# Exploring mutations in a minibinder against an Ssb-like OB fold protein

The target is the single-stranded DNA binding protein Ssb-like OB fold domain-containing protein.

Target sequence: MTIEDAKNQRSDITLQGTIEEKGEPRTVNTKYGETQVCDSYLKDETGRIKLTLWGEDIEKVKNGDTVSIQGAYTTTFRNEVQLNVPKKNGKLEVISN

Starting binder sequence: SDEDFAGLMSDAQLDSLERRFDRYRKAKTAAAQDAAARRLVRRFRRIVRRSSRLRRALRRYVARNGSSVDALVKLVALILGGFQ

Structure prediction before any mutation:
Amino acid sequence: MTIEDAKNQRSDITLQGTIEEKGEPRTVNTKYGETQVCDSYLKDETGRIKLTLWGEDIEKVKNGDTVSIQGAYTTTFRNEVQLNVPKKNGKLEVISN
Amino acid sequence: SDEDFAGLMSDAQLDSLERRFDRYRKAKTAAAQDAAARRLVRRFRRIVRRSSRLRRALRRYVARNGSSVDALVKLVALILGGFQ
Repeated sequence: MTIEDAKNQRSDITLQGTIEEKGEPRTVNTKYGETQVCDSYLKDETGRIKLTLWGEDIEKVKNGDTVSIQGAYTTTFRNEVQLNVPKKNGKLEVISN
Repeated sequence: SDEDFAGLMSDAQLDSLERRFDRYRKAKTAAAQDAAARRLVRRFRRIVRRSSRLRRALRRYVARNGSSVDALVKLVALILGGFQ
């Protein structure tokens, strides 16, 4: 599945891509206490999609890493589709850099 | 610097948002996702309406991000920690 395909799917998204434009982490207060969130982008040959990184996923990845994502869902904010990887039933793994 | 919405809500209120967000993130079509988003936001607004502290916090968030369904879904996602 490509990023272009993923933009037209809402849930159960599996794809690979390269991390770019990893932003600065920030702390947010959540139901589960303080945690960190970080914006980034995931890119492939079809385009790019905003990727939100949470908690330990933030430290796993660097710009230029290729990651595999499973069980993701998309949201839309300000006409931009964003990819999200839930802890429950979702997974993000670095497969090359 | 972010408002502590989660700290201003009961466990029951947070659980009700979590159940609705779970339906939202599992929706397979645009129509199902939109319907789930609207139900989530309706519940969120009901919770906020009952608390002056939550109303003030929401006003600050809305000033920066707008009050669209999408903006409020994003806020609930932040409250739930990207929902686990």

Every structure described here is a computer model of binder and target together, and every outcome is a prediction drawn from such models, not a measurement.

## 1. What does E18W do in the binder's first helix?

The mutation is predicted to destabilize the complex. Binder Glu18 forms a salt bridge with target Lys31 and a hydrogen bond with target Tyr32, while Trp18 finds no lasting partner. Binder Ala6 picks up a contact with target Lys31, but this target loop seems better served by a carboxylate than by a large neutral ring. The starting design remains the template, the best design so far and the basis for the next trial.

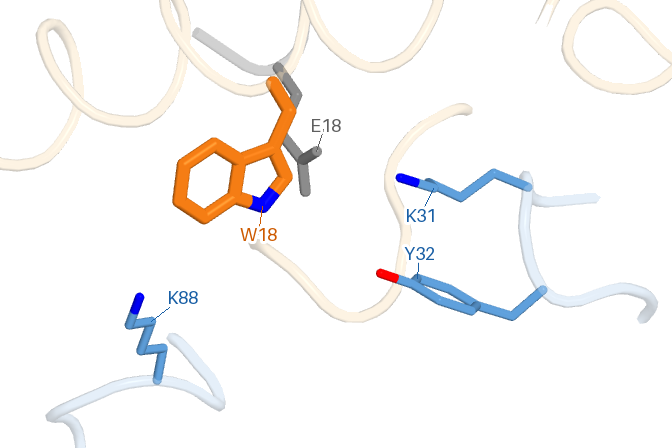
E18W beside target Lys31, Tyr32 and Lys88, with the old side chain in gray, the new one in orange and the target's residues in blue. Each close-up shows one of several predicted models, with close polar atoms joined by dashes; some don't hold up in repeat predictions, and the text doesn't count them.

## 2. How do the loop mutations D2W, A6D and G82M fare together?

They are computed to be highly unfavorable. In the template, binder Asp2 skims the target from Arg26 to Asn29, Ala6 rests on target Thr30, and Gly82 grazes target Trp54, Tyr73 and Pro86. The variant cannot be placed reliably on the target, so its contacts are unknown. Added bulk or altered charge could be responsible, but no single mutation can be blamed, and none is kept.

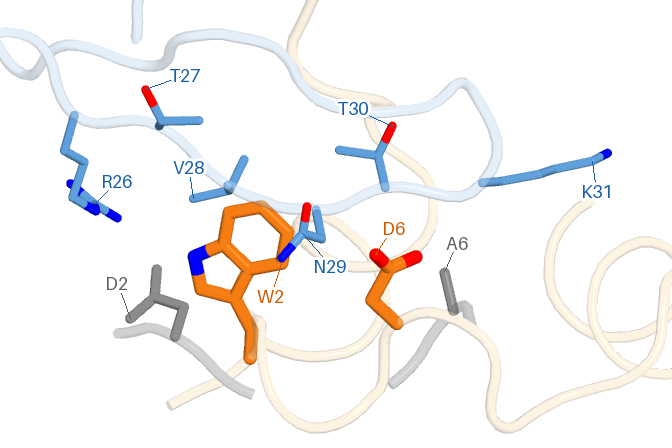
D2W and A6D, with the variant laid onto the template's pose, near target residues Arg26 through Lys31.

## 3. What comes of combining A6T, D15Q and A30D?

This variant is predicted to bind far more weakly. Thr6, in the binder's opening loop, keeps the contact with target Thr30 and also reaches Lys31. In helix 2, Asp30 forms a salt bridge with target Arg10, which alanine only brushed. In helix 1, however, neutral Gln15 gives up the salt bridge that Asp15 made with target Lys31. That loss may outweigh the gains, though the trial does not separate them. The template is unchanged.

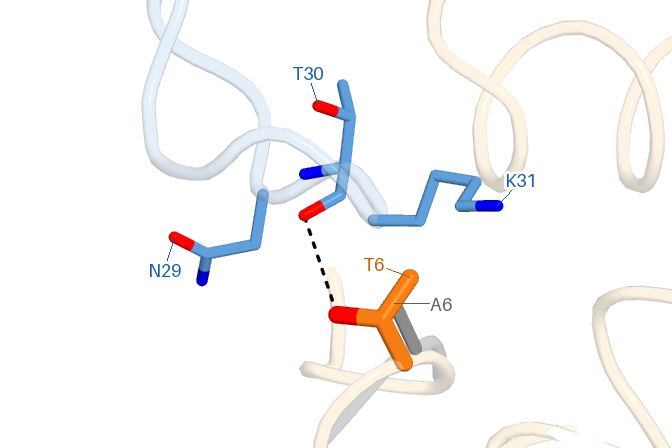
A6T next to target Asn29, Thr30 and Lys31.

## 4. What happens when R25F puts an aromatic ring in helix 1?

The change is expected to help. Like the arginine before it, binder Phe25 lies against target Tyr73 and Pro86, and it adds contact with target Asn89 and a backbone hydrogen bond to target Ser11.

The surroundings shift too. Binder Asp4 gains a hydrogen bond to target Asn29, while binder Glu18 and Asn65 settle against target Lys31 and Phe77, respectively. Binder Tyr24 leaves target Thr75, and hydrogen bonds are lost from binder Lys26 to target Ser11 and from binder Gln33 to target Thr74. A phenyl ring plausibly suits a tyrosine and proline surface, but the benefit could also come from this wider rearrangement. R25F joins the template.

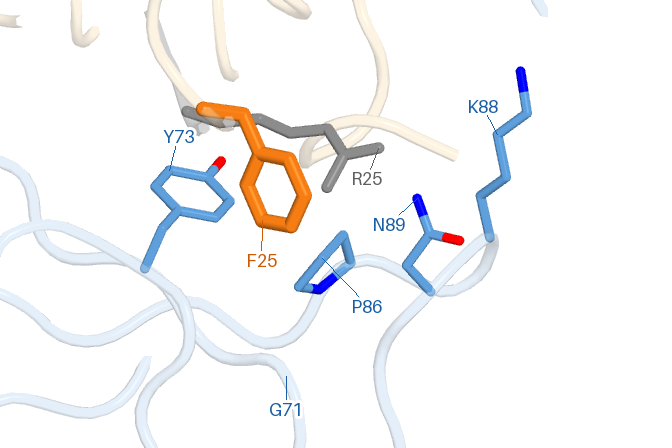
R25F among target Gly71, Tyr73, Pro86, Lys88 and Asn89.

## 5. How does the complex respond to L14Y in helix 1?

Severe destabilization is predicted. Binder Leu14 sits against target Lys31, whose long hydrocarbon stem can offer a nonpolar surface. With Tyr14, modeling yields no trustworthy arrangement of the two proteins. As this is the only mutation, the position appears to accommodate leucine much better than a longer, rigid ring with a polar tip. Leu14 stays.

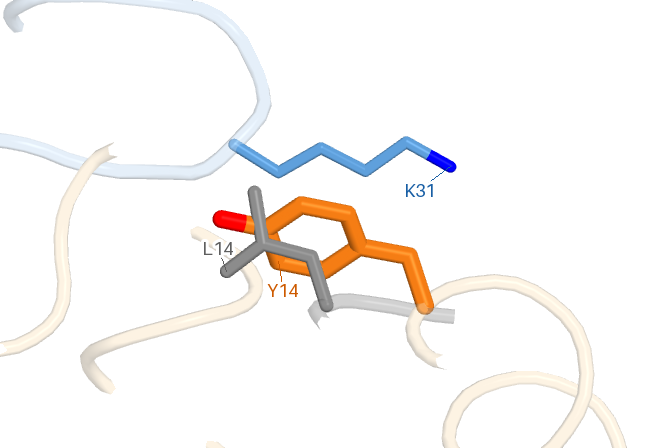
L14Y alongside target Lys31.

## 6. What is the effect of reversing a charge in helix 3 with R64E?

Predicted binding is about the same. Binder Arg64 and Glu64 both make a backbone hydrogen bond to target Arg78. A bond made through the main chain need not depend on the side chain, which probably explains why either charge is tolerated. The template keeps Arg64.

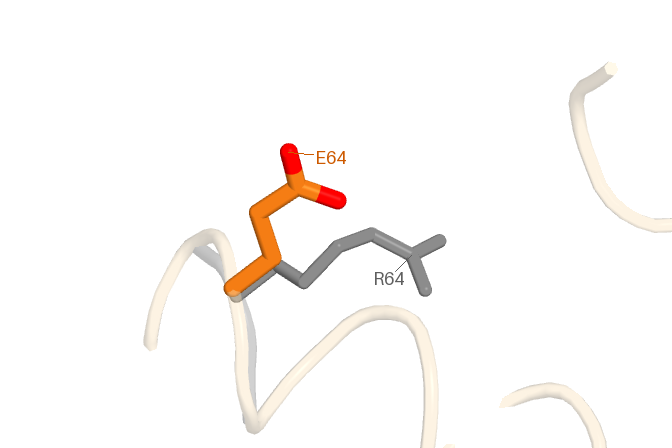
R64E on the binder, with no target residue close enough to be drawn.

## 7. What does N65R do one position along?

It is computed to be essentially neutral. Binder Arg65 leans on target Phe77 just as Asn65 does, and binder Phe83 gains a contact with target Lys88. The longer, positively charged side chain apparently offers this aromatic spot no advantage over the amide, and the mutation is not carried forward.

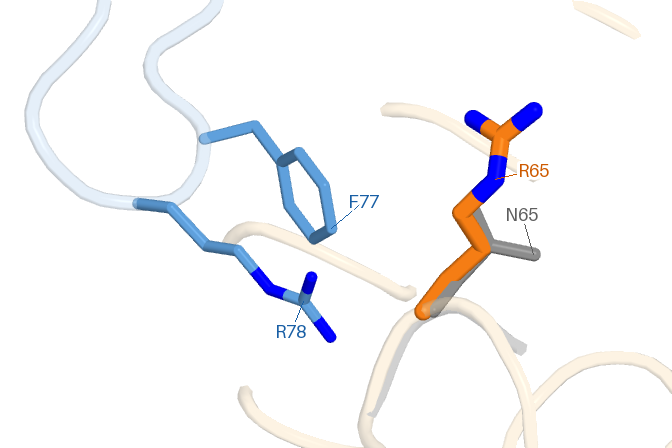
N65R near target Phe77 and Arg78.

## 8. What follows when G7V, L78R and G82A are made at once?

The set is expected to hurt badly. In the template, the binder's loop residue Gly7 lies at the fringe of target Asn29, Leu78 in helix 4 presses against target Trp54, and loop residue Gly82 makes a backbone hydrogen bond to target Tyr73.

No dependable bound structure emerges for the variant. Arginine puts a charge where a hydrophobic contact was, and replacing glycines restricts the backbone, so any of these changes could contribute. All are discarded.

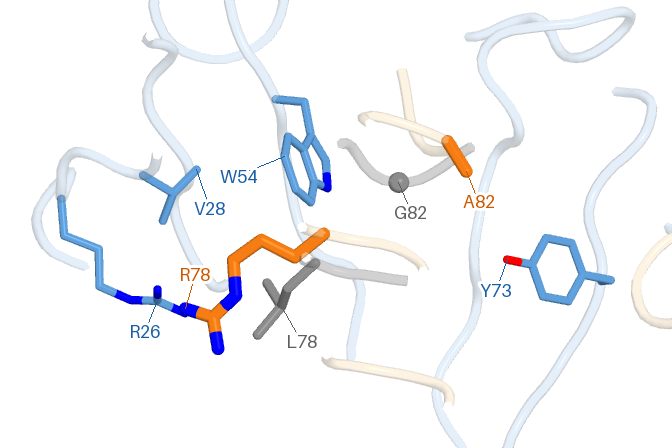
L78R and G82A with target Arg26, Val28, Trp54 and Tyr73.

## 9. How does F83G, near the binder's C-terminus, affect the complex?

The variant is predicted to bind more tightly. Binder Phe83 rests on target Tyr73 and Pro86, whereas Gly83 only skirts target Pro86, Lys87 and Lys88. Elsewhere, binder Asp22 gains a salt bridge with target Lys88, binder Tyr24 returns to target Thr75, and the backbone hydrogen bond to target Ser11 passes from binder Phe25 to Lys26.

One reading is that a smaller, more flexible tail lets helix 1 seat itself better. A side chain can touch the target and still cost more than it contributes. F83G enters the template alongside R25F.

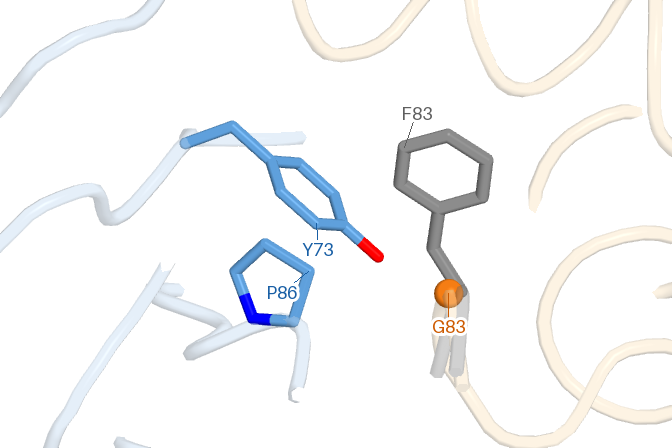
F83G beside target Tyr73 and Pro86.

## 10. What does D70T bring to helix 4?

The mutation is computed to be unfavorable. Binder Thr70 preserves the contact that Asp70 has with target Thr76 and adds a hydrogen bond to that residue's backbone. Binder Asp34 also gains a salt bridge with target Arg10, while binder Lys26 loses its backbone bond to target Ser11. These contacts do not readily explain the result. Asp70 is retained.

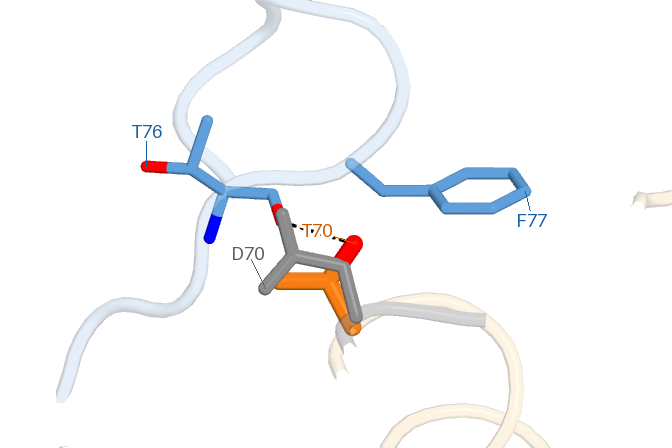
D70T next to target Thr76 and Phe77.

## 11. How does the design fare with A6G, K26R and A71S?

Weaker binding is predicted. Without its methyl group, binder loop position 6 no longer holds against target Thr30. In helix 1, Arg26 lacks the backbone bond that Lys26 made to target Ser11 and merely grazes target Asn89. In helix 4, polar Ser71 loses alanine's contact with target Phe77 and only brushes Thr76.

Binder Asp2 and Asp4 also let go of target Val28 and Asn29, although binder Tyr24 gains hydrogen bonds to target Arg10 and Ser11. The alanines may serve as small nonpolar anchors, but their roles cannot be separated from that of K26R. The template stays as it is.

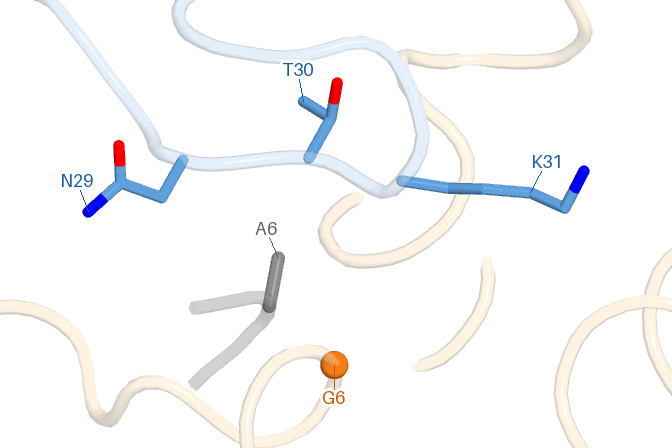
A6G near target Asn29, Thr30 and Lys31.

## 12. What happens when G83L places leucine in the tail?

It is predicted to destabilize the complex. Binder Leu83 makes only glancing contact with target Pro86, Lys87 and Lys88, as glycine does, and also with Tyr32. Binder Gln84 gains a hydrogen bond to target Thr35, but binder Gly82, Lys26 and Asn65 lose theirs to target Tyr73, Ser11 and Arg78, respectively. With both leucine and phenylalanine faring worse than glycine, this position seems to favor small size or backbone freedom. Gly83 remains.

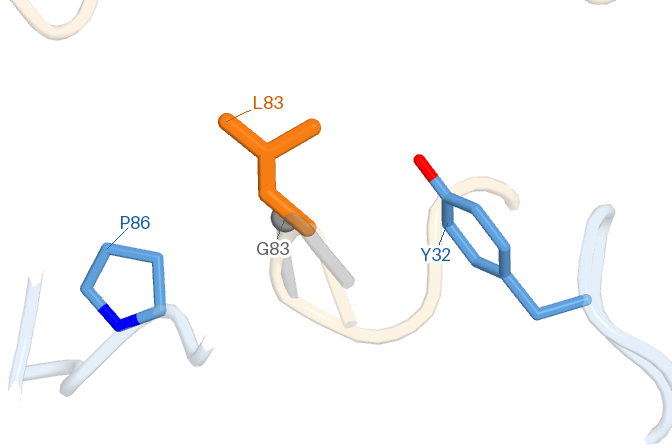
G83L with target Tyr32 and Pro86.

## 13. What is the effect of R43E in helix 2?

It is expected neither to help nor to hurt appreciably. Binder position 43 has no persistent contact with the target as either arginine or glutamate, which probably explains why the charge reversal matters so little. The template keeps Arg43.

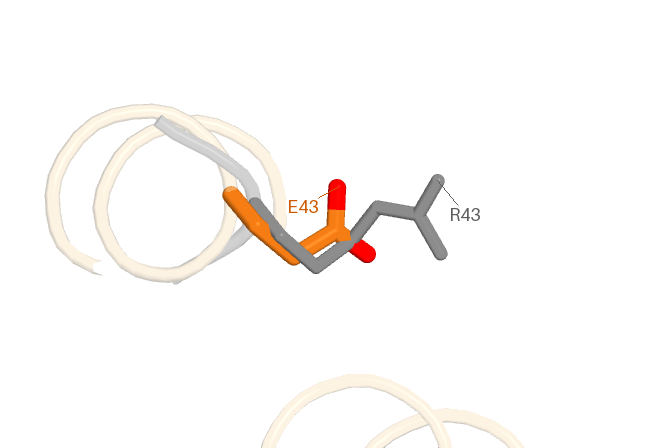
R43E on the binder, with no target residue near enough to appear.

## 14. What do F25R, R43E and L75V do in combination?

Together they are predicted to stabilize the complex. Binder Arg25, the starting residue, lies against target Tyr73 and Pro86 as Phe25 does. Binder positions 43 in helix 2 and 75 in helix 4 have no lasting target contact before or after. Salt bridges from binder Glu18 and Asp22 to target Lys88 disappear, as does the hydrogen bond from binder Asn65 to target Arg78.

The contacts do not account for the gain. R43E alone was neutral, and phenylalanine outperformed arginine in an earlier template. The smaller Val75 might adjust the binder's own packing, or the preference at position 25 might depend on its surroundings, but neither idea is tested alone. All three mutations pass into the template.

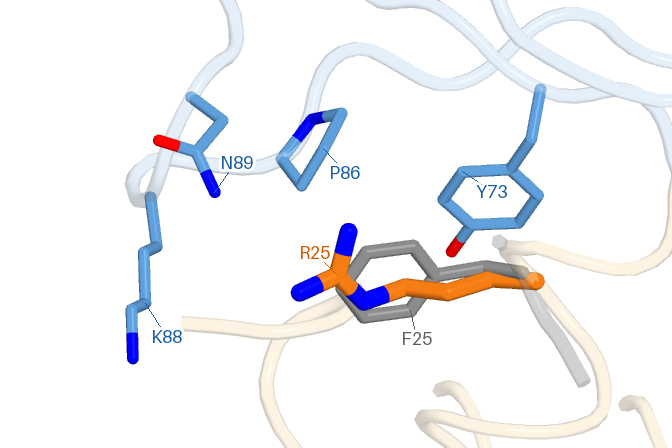
F25R among target Tyr73, Pro86, Lys88 and Asn89.

## 15. How does the complex respond to G7Y, E18Q and I79Q?

The combination is computed to be strongly unfavorable. Binder Gln18 keeps the hydrogen bond to target Tyr32 but loses glutamate's salt bridge and packing with target Lys31. Binder Tyr7 finds no stable partner where glycine brushed target Asn29. In helix 4, Gln79 retains isoleucine's main-chain hydrogen bond with target Lys31.

Binder Asp2 also leaves target Arg26 and Val28, while binder Glu3 pairs with that arginine and binder Asp4 bonds to the backbone of target Asn29. Harm from losing the charge at position 18 would agree with trial 1, though the other mutations may share the blame. None is adopted.

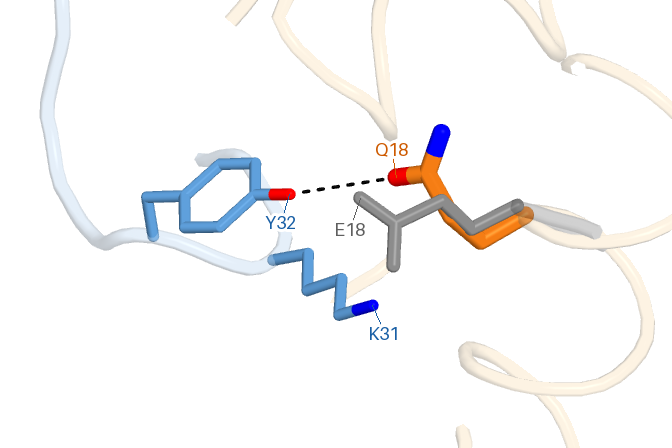
E18Q beside target Lys31 and Tyr32.

## 16. What does D70Y do in helix 4?

This mutation is expected to hurt. Binder Asp70 sits against target Thr76, whereas the larger Tyr70 only skims target Thr76 and Phe77. Since threonine also fared worse here, aspartate's charge or particular shape may matter more than size alone. Asp70 stays.

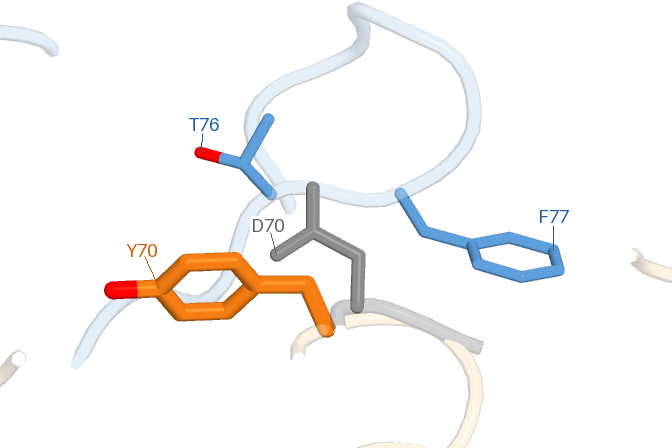
D70Y near target Thr76 and Phe77.

## Which design comes out best?

The best overall is the template from trial 14. It is predicted to bind far more tightly than the starting design, and its interface is modeled with confidence. Because position 25 returns to arginine, it differs from the start only by R43E, L75V and F83G.

Final binder sequence: SDEDFAGLMSDAQLDSLERRFDRYRKAKTAAAQDAAARRLVREFRRIVRRSSRLRRALRRYVARNGSSVDALVKVVALILGGGQ

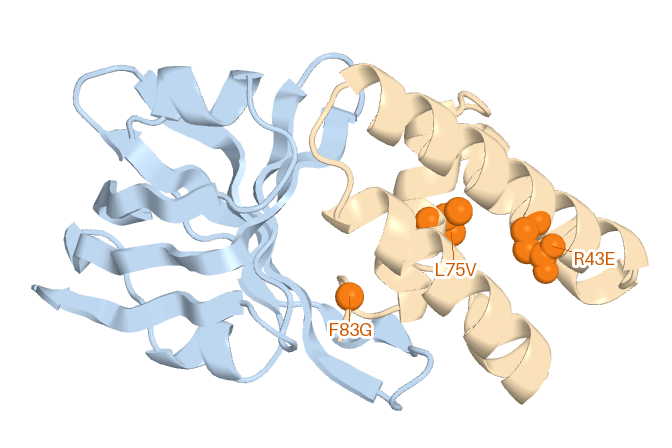
The whole final complex, with the target in pale blue, the binder in pale orange and the side chains that differ from the start as orange spheres.

## What does this target want from a binder?

The predictions favor surrounding target Lys31 and Tyr32 with acidic side chains at binder positions 15 and 18 and leucine at 14. They also favor aspartate at 70, against target Thr76, and glycine at 83. Target Tyr73 is met by binder Phe21 and by position 25, where arginine and phenylalanine can both pack.

The best model also keeps nonpolar contacts from binder Ala6, Ala71 and Leu78 to target Thr30, Phe77 and Trp54, respectively, along with binder Asp2 paired with target Arg26 and glycines at binder positions 7 and 82. Support for these choices, as for binder Val75, comes only from combined mutations. Binder positions 43, 64 and 65 tolerate the charge changes tried.

The predictions argue against removing the acids that face target Lys31, placing large rings at binder positions 14, 18 or 70, and putting bulk at 83. They also caution against judging a mutation by an added hydrogen bond or salt bridge, since several variants gain one and are still expected to bind more weakly.